A tryptophan in a loop of the target, a DUF4265 domain-containing protein from Pseudomonas, lay among the strands and helices that a 72-residue minibinder was designed to cover. Nothing here was measured: the structures were predicted, and every binding outcome was inferred from them.

Target sequence: MAPHSPSELRKLVFELVPDEDDYPPVASEAIWGIRLGPSEYRLDNTPWYVYGASKGDVVTAVARDGELIAKCVVRQGGHSTLRVYAEGDARKAKVVREITRRGGVCSVSSKCSLFAVDIPPDVAFAAIDDYLSGAVEDGEVEYEDACLQHPGIDRERVLECLSLPTLADIVAK

Starting binder: MKKVTVIARFLSDDEDEFVVIVNEDGEISEFEVNSFKEIEDIADEYLDDPNWNVKIFSPEGKLVGVVPRLPR

This is the structural model for those sequences.
Amino acid sequence: MAPHSPSELRKLVFELVPDEDDYPPVASEAIWGIRLGPSEYRLDNTPWYVYGASKGDVVTAVARDGELIAKCVVRQGGHSTLRVYAEGDARKAKVVREITRRGGVCSVSSKCSLFAVDIPPDVAFAAIDDYLSGAVEDGEVEYEDACLQHPGIDRERVLECLSLPTLADIVAK
Amino acid sequence: MKKVTVIARFLSDDEDEFVVIVNEDGEISEFEVNSFKEIEDIADEYLDDPNWNVKIFSPEGKLVGVVPRLPR
Repeated sequence: MAPHSPSELRKLVFELVPDEDDYPPVASEAIWGIRLGPSEYRLDNTPWYVYGASKGDVVTAVARDGELIAKCVVRQGGHSTLRVYAEGDARKAKVVREITRRGGVCSVSSKCSLFAVDIPPDVAFAAIDDYLSGAVEDGEVEYEDACLQHPGIDRERVLECLSLPTLADIVAK
Repeated sequence: MKKVTVIARFLSDDEDEFVVIVNEDGEISEFEVNSFKEIEDIADEYLDDPNWNVKIFSPEGKLVGVVPRLPR
């Protein structure tokens, strides 16, 4: 169930540190959260650049200079997050439709070839992953794991994903 | 205070065809569009909040996509 009022939403700022290749291409990412308590918020949209957090996760945040700065994930919500790079409007549109058909919820902008994929807990991860894997082999897309929470995903893959920079690593800076 | 909402709904399974629904304090406007850019342009026109987020629904009313306002 989505919130009924925009006034329940709070903008959470996730601070990011670009690597030597200038990725991610932004110093921060704003993500909507629903306040659950004094310092706890449930993420209401899918991160594009933050690793280790998905829509539905509960994060802590603290106020700083009029902003809410996200600190760490304290409870996972069961969603997985993938990021897909598809060059060209027609290709991107096709890939978005195929993911949507399989139950994924894509977060898409006309301004770039990157988009984020939310895979809700009740949606089969393998259905989307198998499609994307085939699209990579066909040279249509690149994709990466951002946050893997579904059961049954290969353990080595999950461990490799956990080695990516996390919210805690970024905030500790 | 004026309440404005913008949502979108897919018109077709096989193409990027949408209807964008703008609600201005109960007054409904609908726009048929063929691109994410047009969705973004309508949101920018009607919403004053720079952090808008347009939800996309299936014809059956299920959330199936999002067009967010990305940081610049």

In the starting model, binder Val66 paired its backbone with target Cys106 and Val108, and binder Pro68 rested on the tryptophan, Trp48. Each round mutated the parent sequence, meaning the best binder so far, and was compared with it. Mutated residues are always the binder's, and their contact partners the target's.

## Round 1

The mutations were Asp16 to Asn, Glu40 to Arg, Asn51 to Glu and Leu70 to Ile. Asp16 had a salt bridge to Arg97, Glu40 hydrogen-bonded to Ser110, Asn51 lay against Trp32, and Leu70 had no steady partner. The predicted interaction suffered greatly, and the parent sequence stayed. No reliable pose emerged, and any of the three charge changes could have contributed.

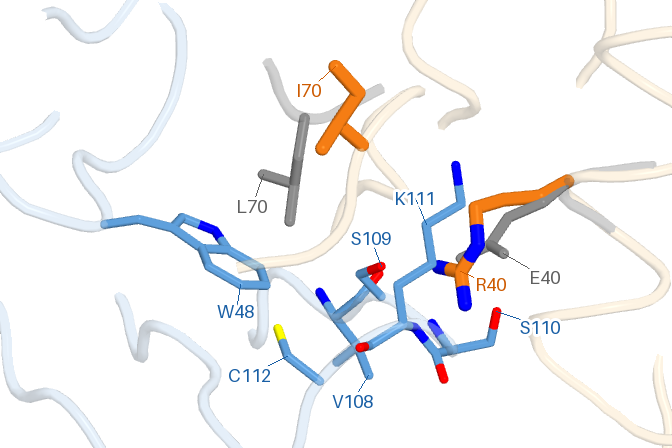
Glu40 to Arg and Leu70 to Ile, overlaid on the earlier pose near target Ser110 and Trp48, with old side chains gray, new ones orange and target residues blue. The close-ups each come from a single predicted structure, whose polar contacts are dashed; the text counts only contacts that most of the models share.

## Round 2

Leu63, which grazed Lys55 and Val105, was mutated to Met, and Leu70 to Trp. In the model, the pair appeared to impair binding and was dropped. The variant could not be placed with confidence, and the sparse original contacts did not explain why.

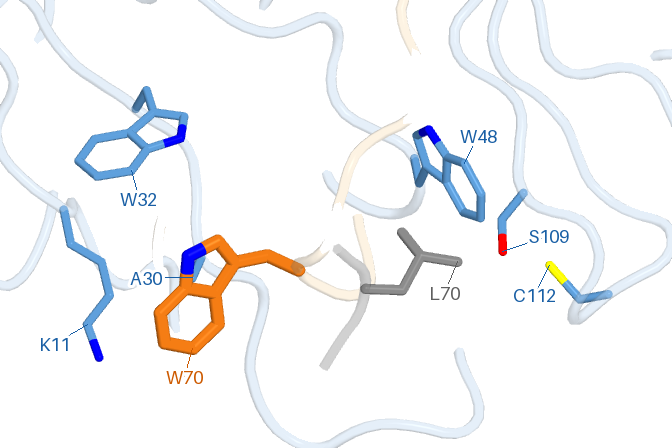
Leu70 to Trp, with target Trp32, Trp48 and Cys112.

## Round 3

Leu63 to Met returned, with Val66 to Lys. Besides pairing backbones with the target, Val66, in the binder's fifth strand, packed on Ser107. So edited, the binder was predicted to bind far less strongly, and the parent sequence stood. Its pose was uncertain. Lysine favors strands less than valine does, which may have unsettled the pairing.

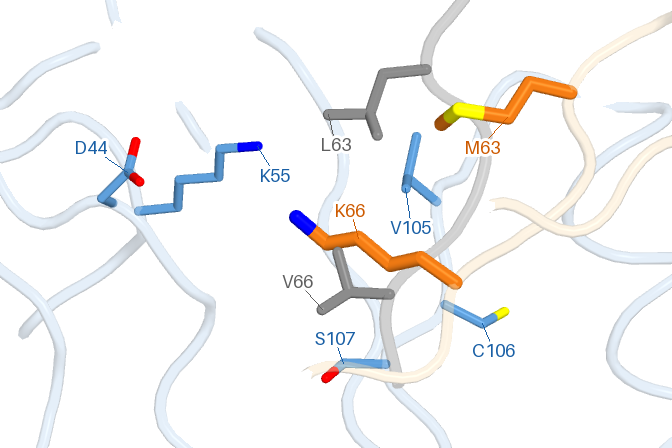
Val66 to Lys and Leu63 to Met, with target Val105, Cys106 and Ser107.

## Round 4

Ile21, in the second strand and without steady target contact, was mutated to Thr, and Gly65, which brushed Val105 and Cys106, to Met. What these produced was much tighter predicted binding, and the variant became the parent sequence.

Met65 packed on Val96 and Val108, plausibly filling a hydrophobic space that glycine left empty. Thr21 still had no partner, though the mutations were not tested apart. Binder Asp49 and Asn51 gained a salt bridge and a hydrogen bond, respectively, to target Lys11. Binder Asn51 stopped packing on Trp32, and binder Val64 on Thr100.

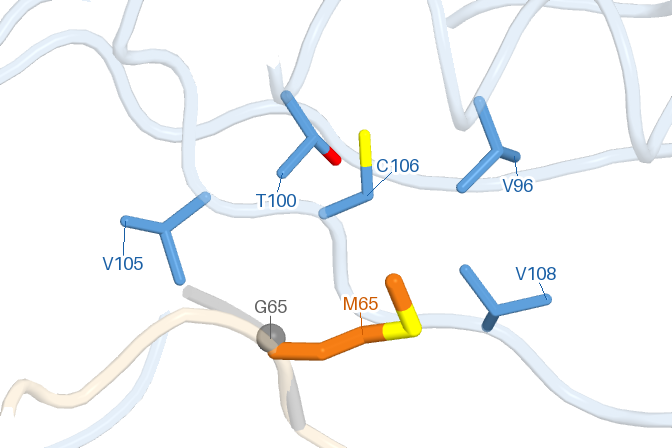
Gly65 to Met, with target Val96, Thr100 and Val108.

## Round 5

Glu40 to Tyr came with Leu63 to Ile. From the binder's first helix, Glu40 hydrogen-bonded to both the backbone and side chain of Ser110, while Leu63 made only glancing contact. The modelled interaction suffered badly, and neither was kept. No dependable pose was found; a bulky phenol probably could not stand in for a carboxylate at this loop.

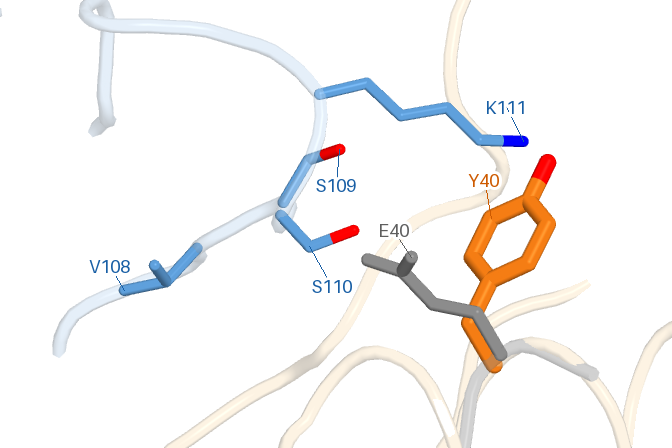
Glu40 to Tyr, overlaid on the earlier pose beside target Ser109, Ser110 and Lys111.

## Round 6

Ile7, a first-strand residue with no steady target contact, was mutated to Leu, as was Glu40, the partner of Ser110. This appeared to impair predicted binding severely, leaving the parent sequence in place. The pose was unresolved. A leucine side chain cannot accept hydrogen bonds, so the hold on Ser110 was presumably lost.

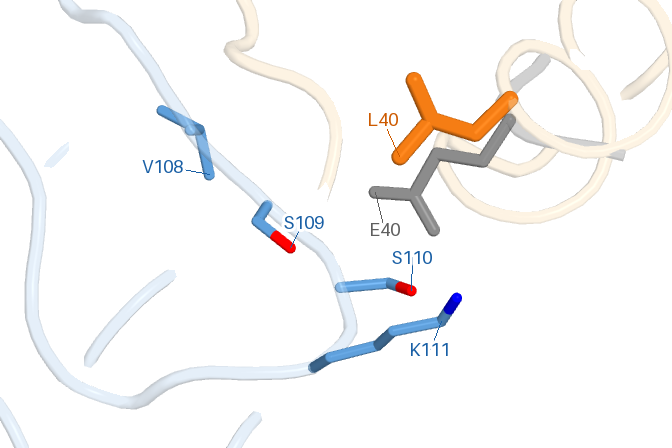
Glu40 to Leu, overlaid on the earlier pose near target Val108 and Ser110.

## Round 7

Ile7 to Leu was next combined with Met65 to Phe, replacing the side chain that lay on Val96 and Val108. This binder was expected to bind much less strongly and was set aside. It had no trustworthy pose. A rigid ring may not fit where flexible methionine did, although Ile7 to Leu could also have been responsible.

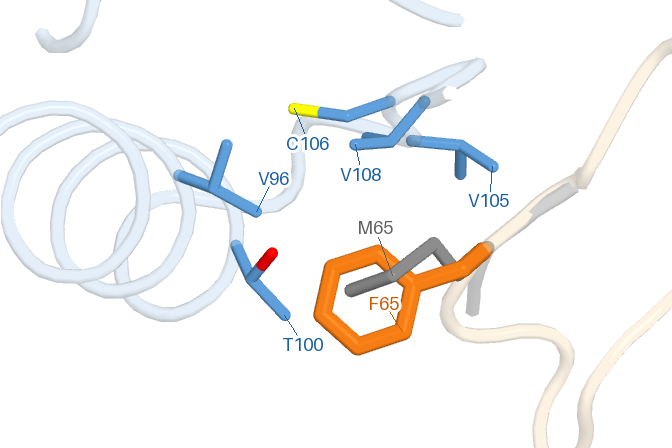
Met65 to Phe, with target Val96, Cys106 and Val108.

## Round 8

Glu40 to Asp and Met65 to Leu altered the contacts with Ser110 and with Val96 and Val108, respectively. The result was far weaker computed binding, and the parent sequence remained. No pose was well defined. Both replacements keep the chemistry but shorten the side chain, suggesting that reach mattered at one or both positions.

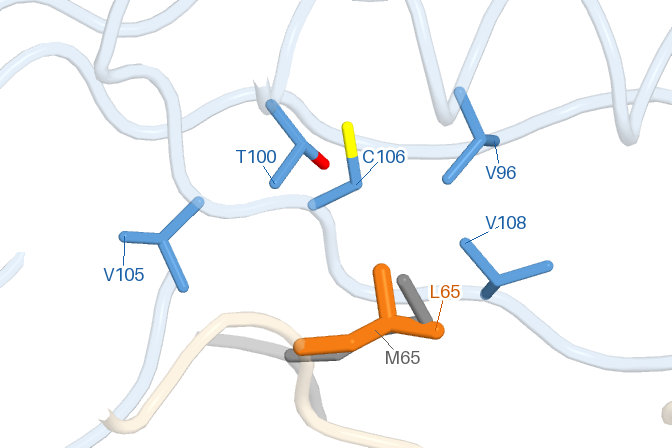
Met65 to Leu, with target Val96, Thr100 and Val108.

## Round 9

Glu40 to Arg was paired with Asp49 to Phe. Glu40 held Ser110, while Asp49, in a loop, formed a salt bridge with Lys11 and packed on Trp32. The predicted interaction suffered heavily, and both were discarded. The binder found no settled position, perhaps because two carboxylates with polar partners were removed at once.

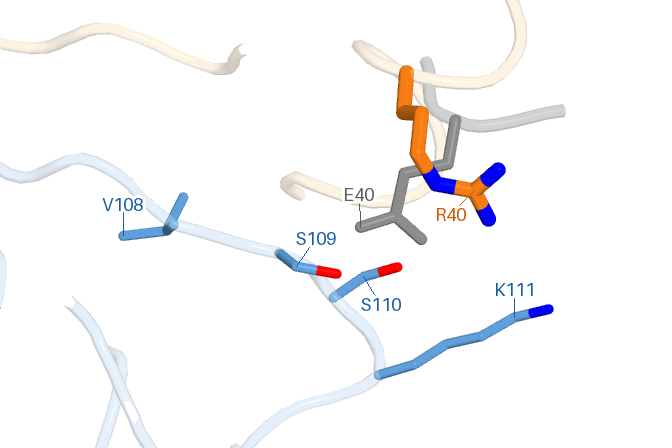
Glu40 to Arg, with target Ser109, Ser110 and Lys111.

## Round 10

The mutations were Lys37 to Thr, Pro50 to Ser, Val64 to Thr and Val66 to Ile. The first three residues lightly touched Ser110, Lys11 and the area around Thr100 and Val105, respectively; Val66 paired with the target strand. Together they appeared to impair modelled binding greatly, and none was retained. With no credible pose and four mutations, the cause stayed unclear.

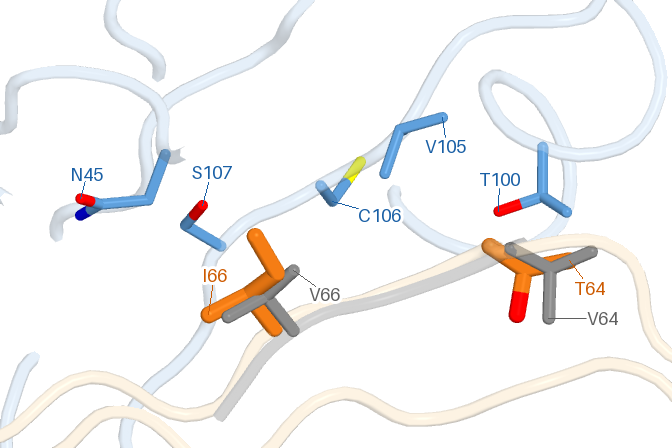
Val66 to Ile and Val64 to Thr, with target Thr100, Val105 and Ser107.

## Round 11

Thr5, a first-strand residue without a steady partner, was mutated to Phe, and Leu70 to Asn. In this parent sequence, Leu70 packed on Trp48, Ser109 and Cys112. The variant was predicted to bind less strongly and was not adopted.

Phe5 reached Pro6, but Asn70 only skimmed Lys111, and binder Pro71 left target Val26. A small amide was probably a poor substitute for leucine against the tryptophan.

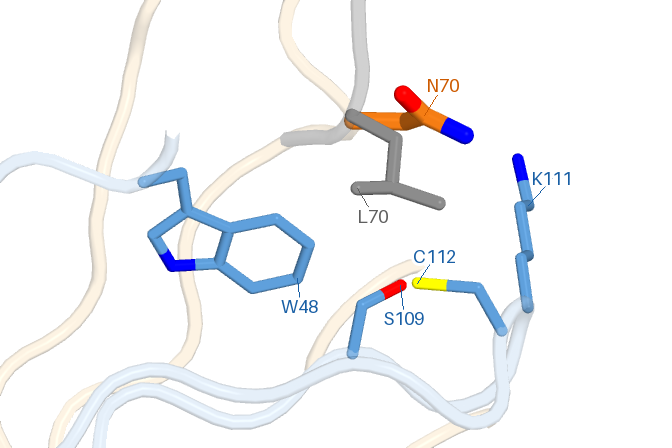
Leu70 to Asn, with target Trp48, Lys111 and Cys112.

## Round 12

Lys37, at the fringe of Ser110, was mutated to Phe, and Asn51 to Gly. Asn51 hydrogen-bonded to Lys11, packed on Lys11 and Ala30, and made a backbone hydrogen bond to Trp32. These produced much weaker predicted binding, so the parent sequence was kept.

The pose shifted. Phe37 still hardly met Ser110, Gly51 only grazed Trp32, and binder Asp49 lost both Lys11 and Trp32. New contacts, including binder Pro50 and Arg69 with Trp32, evidently did not compensate. Asparagine may have been holding this loop in place.

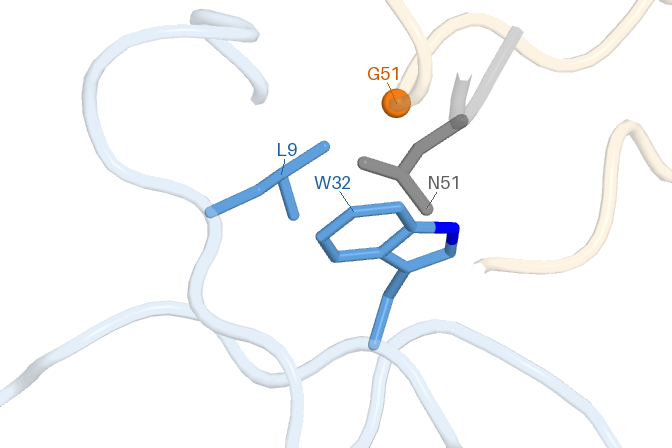
Asn51 to Gly near target Leu9 and Trp32, with the old binder overlaid on the new pose.

## Round 13

Glu40 to Gln changed the partner of Ser110, and Pro71 to Phe changed a loop residue lying on Val26 and Tyr49. The computed interaction suffered sharply, and the pair was rejected. No convincing pose resulted. Glutamine has glutamate's length without its charge, hinting that the charge mattered, though losing the rigid proline may also have hurt.

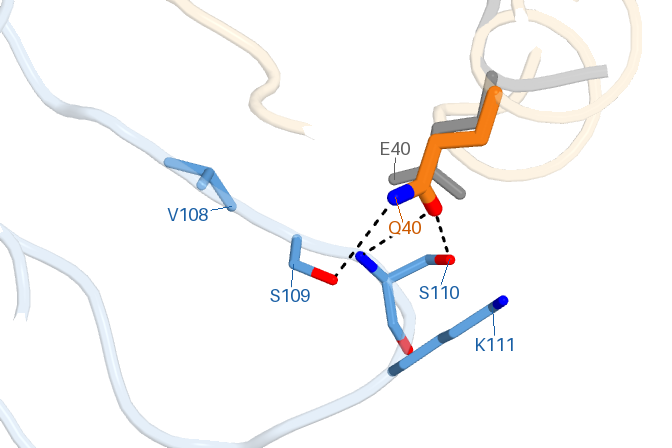
Glu40 to Gln, with target Val108, Ser110 and Lys111.

## Round 14

This round combined Met65 to Leu, Val66 to Gln, Leu70 to Tyr and Pro71 to His. The old residues packed chiefly on Val96, Ser107, Trp48 and Tyr49, in that order. The set appeared to impair predicted binding severely and went no further.

Gln66 kept the backbone pairing, and Tyr70 packed on Glu29, Ala30 and Trp48 while hydrogen-bonding to Asn45, Thr46 and Trp48. However, Leu65 packed only on Cys106, His71 merely brushed Ser28, and binder Asn51 lost its hydrogen bonds to Lys11 and Trp32. The gains seemingly came at the expense of more useful contacts.

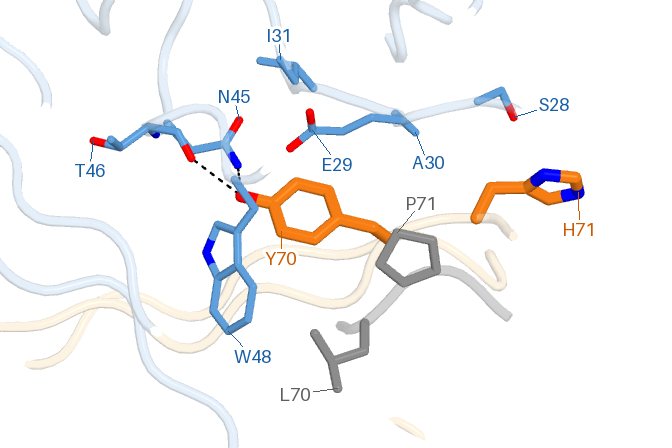
Leu70 to Tyr and Pro71 to His near target Ser28, Asn45 and Trp48, with the old binder overlaid on the new pose.

## Round 15

Glu40 to Met and Leu70 to His replaced the residues on Ser110 and on Trp48, Ser109 and Cys112. With these mutations, the binder was expected to bind far less strongly, and the parent sequence stood. Its placement was unreliable. Swapping a carboxylate for a nonpolar group, and leucine for a polar ring, plausibly mismatched both patches.

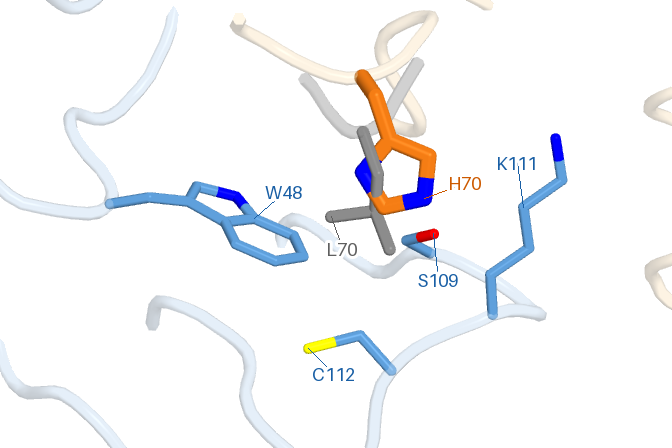
Leu70 to His, with target Trp48, Ser109 and Cys112.

## Round 16

Phe10, in the first strand and lacking steady target contact, was mutated to Met. Pro68, which packed on Trp48, Ser107 and Val108, was mutated to Val. The pair produced tighter predicted binding and was carried forward.

Val68 stayed on Trp48 and formed a backbone hydrogen bond with Val108. Proline has no backbone NH to donate, so valine likely extended the strand pairing, though Met10, still without a partner, may have contributed. Binder Leu63 gained packing on Val105, while binder Met65 lost Val108 and binder Pro71 lost Val26 and Tyr49.

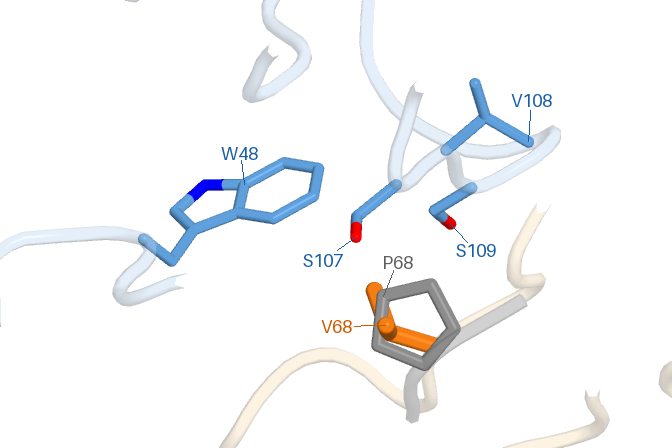
Pro68 to Val, with target Trp48, Ser107 and Val108.

## Round 17

The mutations were Asp13 to Glu, Phe36 to Trp, Glu60 to Ser and Arg72 to Val. Only Phe36, in the first helix, had a steady partner in the parent sequence, packing on Val108. The modelled interaction benefited, and this became the new parent sequence.

Trp36 spread over Lys92, Val96, Val108 and Ser110, and binder Met65 regained Val108. Val72 packed on Glu29, Trp48 and Tyr49 and paired its backbone with Ala30. Glu13 and Ser60 made no steady contact. The larger ring and the anchored C-terminus were both plausible causes, but neither was isolated.

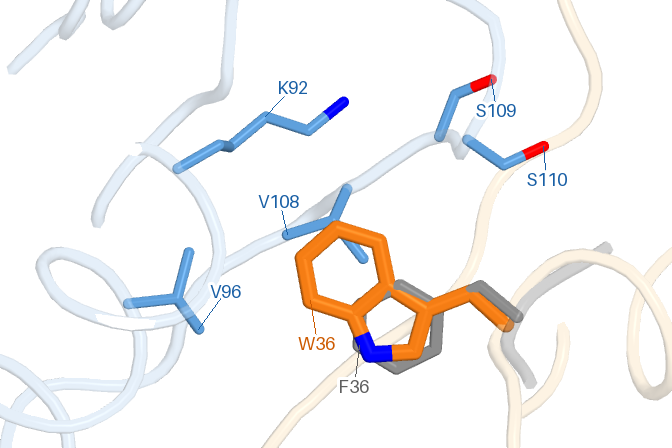
Phe36 to Trp, with target Lys92, Val96, Val108 and Ser110.

## Round 18

Asp49 to Gly and Lys55 to Gln were made together. Asp49 paired with Lys11 and lay on Trp32, and binder Lys55, in the fourth strand, had a salt bridge to Asp44. The mutations appeared to impair computed binding and were not kept.

Neither new residue held a steady contact, and binder Val72 lost Glu29, Ala30 and Trp48. Removing the salt bridges probably loosened this side of the interface.

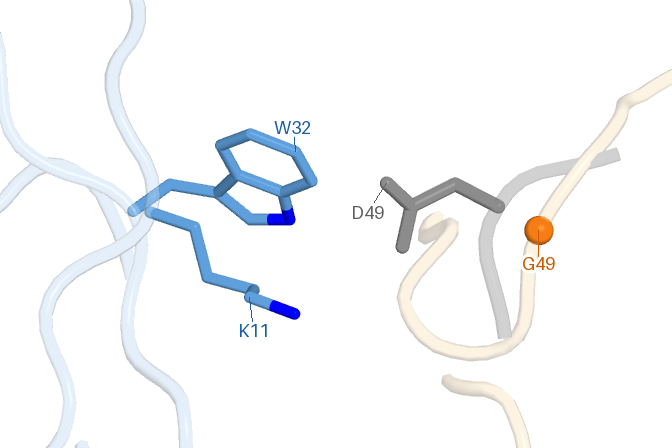
Asp49 to Gly, with target Lys11 and Trp32.

## What the target wants

The best design came from round 17 and carried the mutations of rounds 4, 16 and 17. Its interface was confidently modelled, and it was predicted to bind far more strongly than the starting binder.

Final binder: MKKVTVIARMLSEDEDEFVVTVNEDGEISEFEVNSWKEIEDIADEYLDDPNWNVKIFSPSGKLVMVVVRLPV

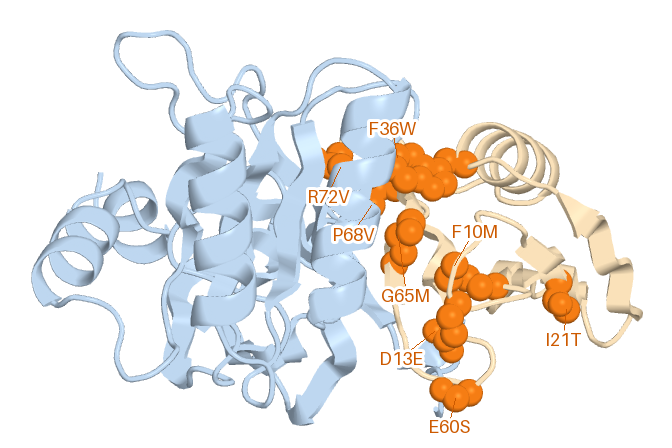
The final complex, with the target pale blue, the binder pale orange and side chains that differ from the start as orange spheres.

The predictions favored a binder strand paired with target Cys106 and Val108, through valine at position 66 and a residue with a free backbone NH, such as valine, at 68. They favored hydrophobic cover for target Val96 and Val108, from long, flexible methionine at 65 and a large aromatic at 36. Around target Trp48, they favored aliphatic side chains at binder positions 68, 70 and 72.

The preferred polar contacts were binder Glu40 with target Ser110, binder Asp49 and Asn51 with target Lys11 and Trp32, and binder Lys55 with target Asp44. Every variant that replaced Glu40, even with Asp or Gln, was predicted to be far worse. The models also argued against Leu or Phe at 65, polar or aromatic residues at 70, and glycine at 49 or 51. Because every round combined mutations, each of these preferences remained an inference.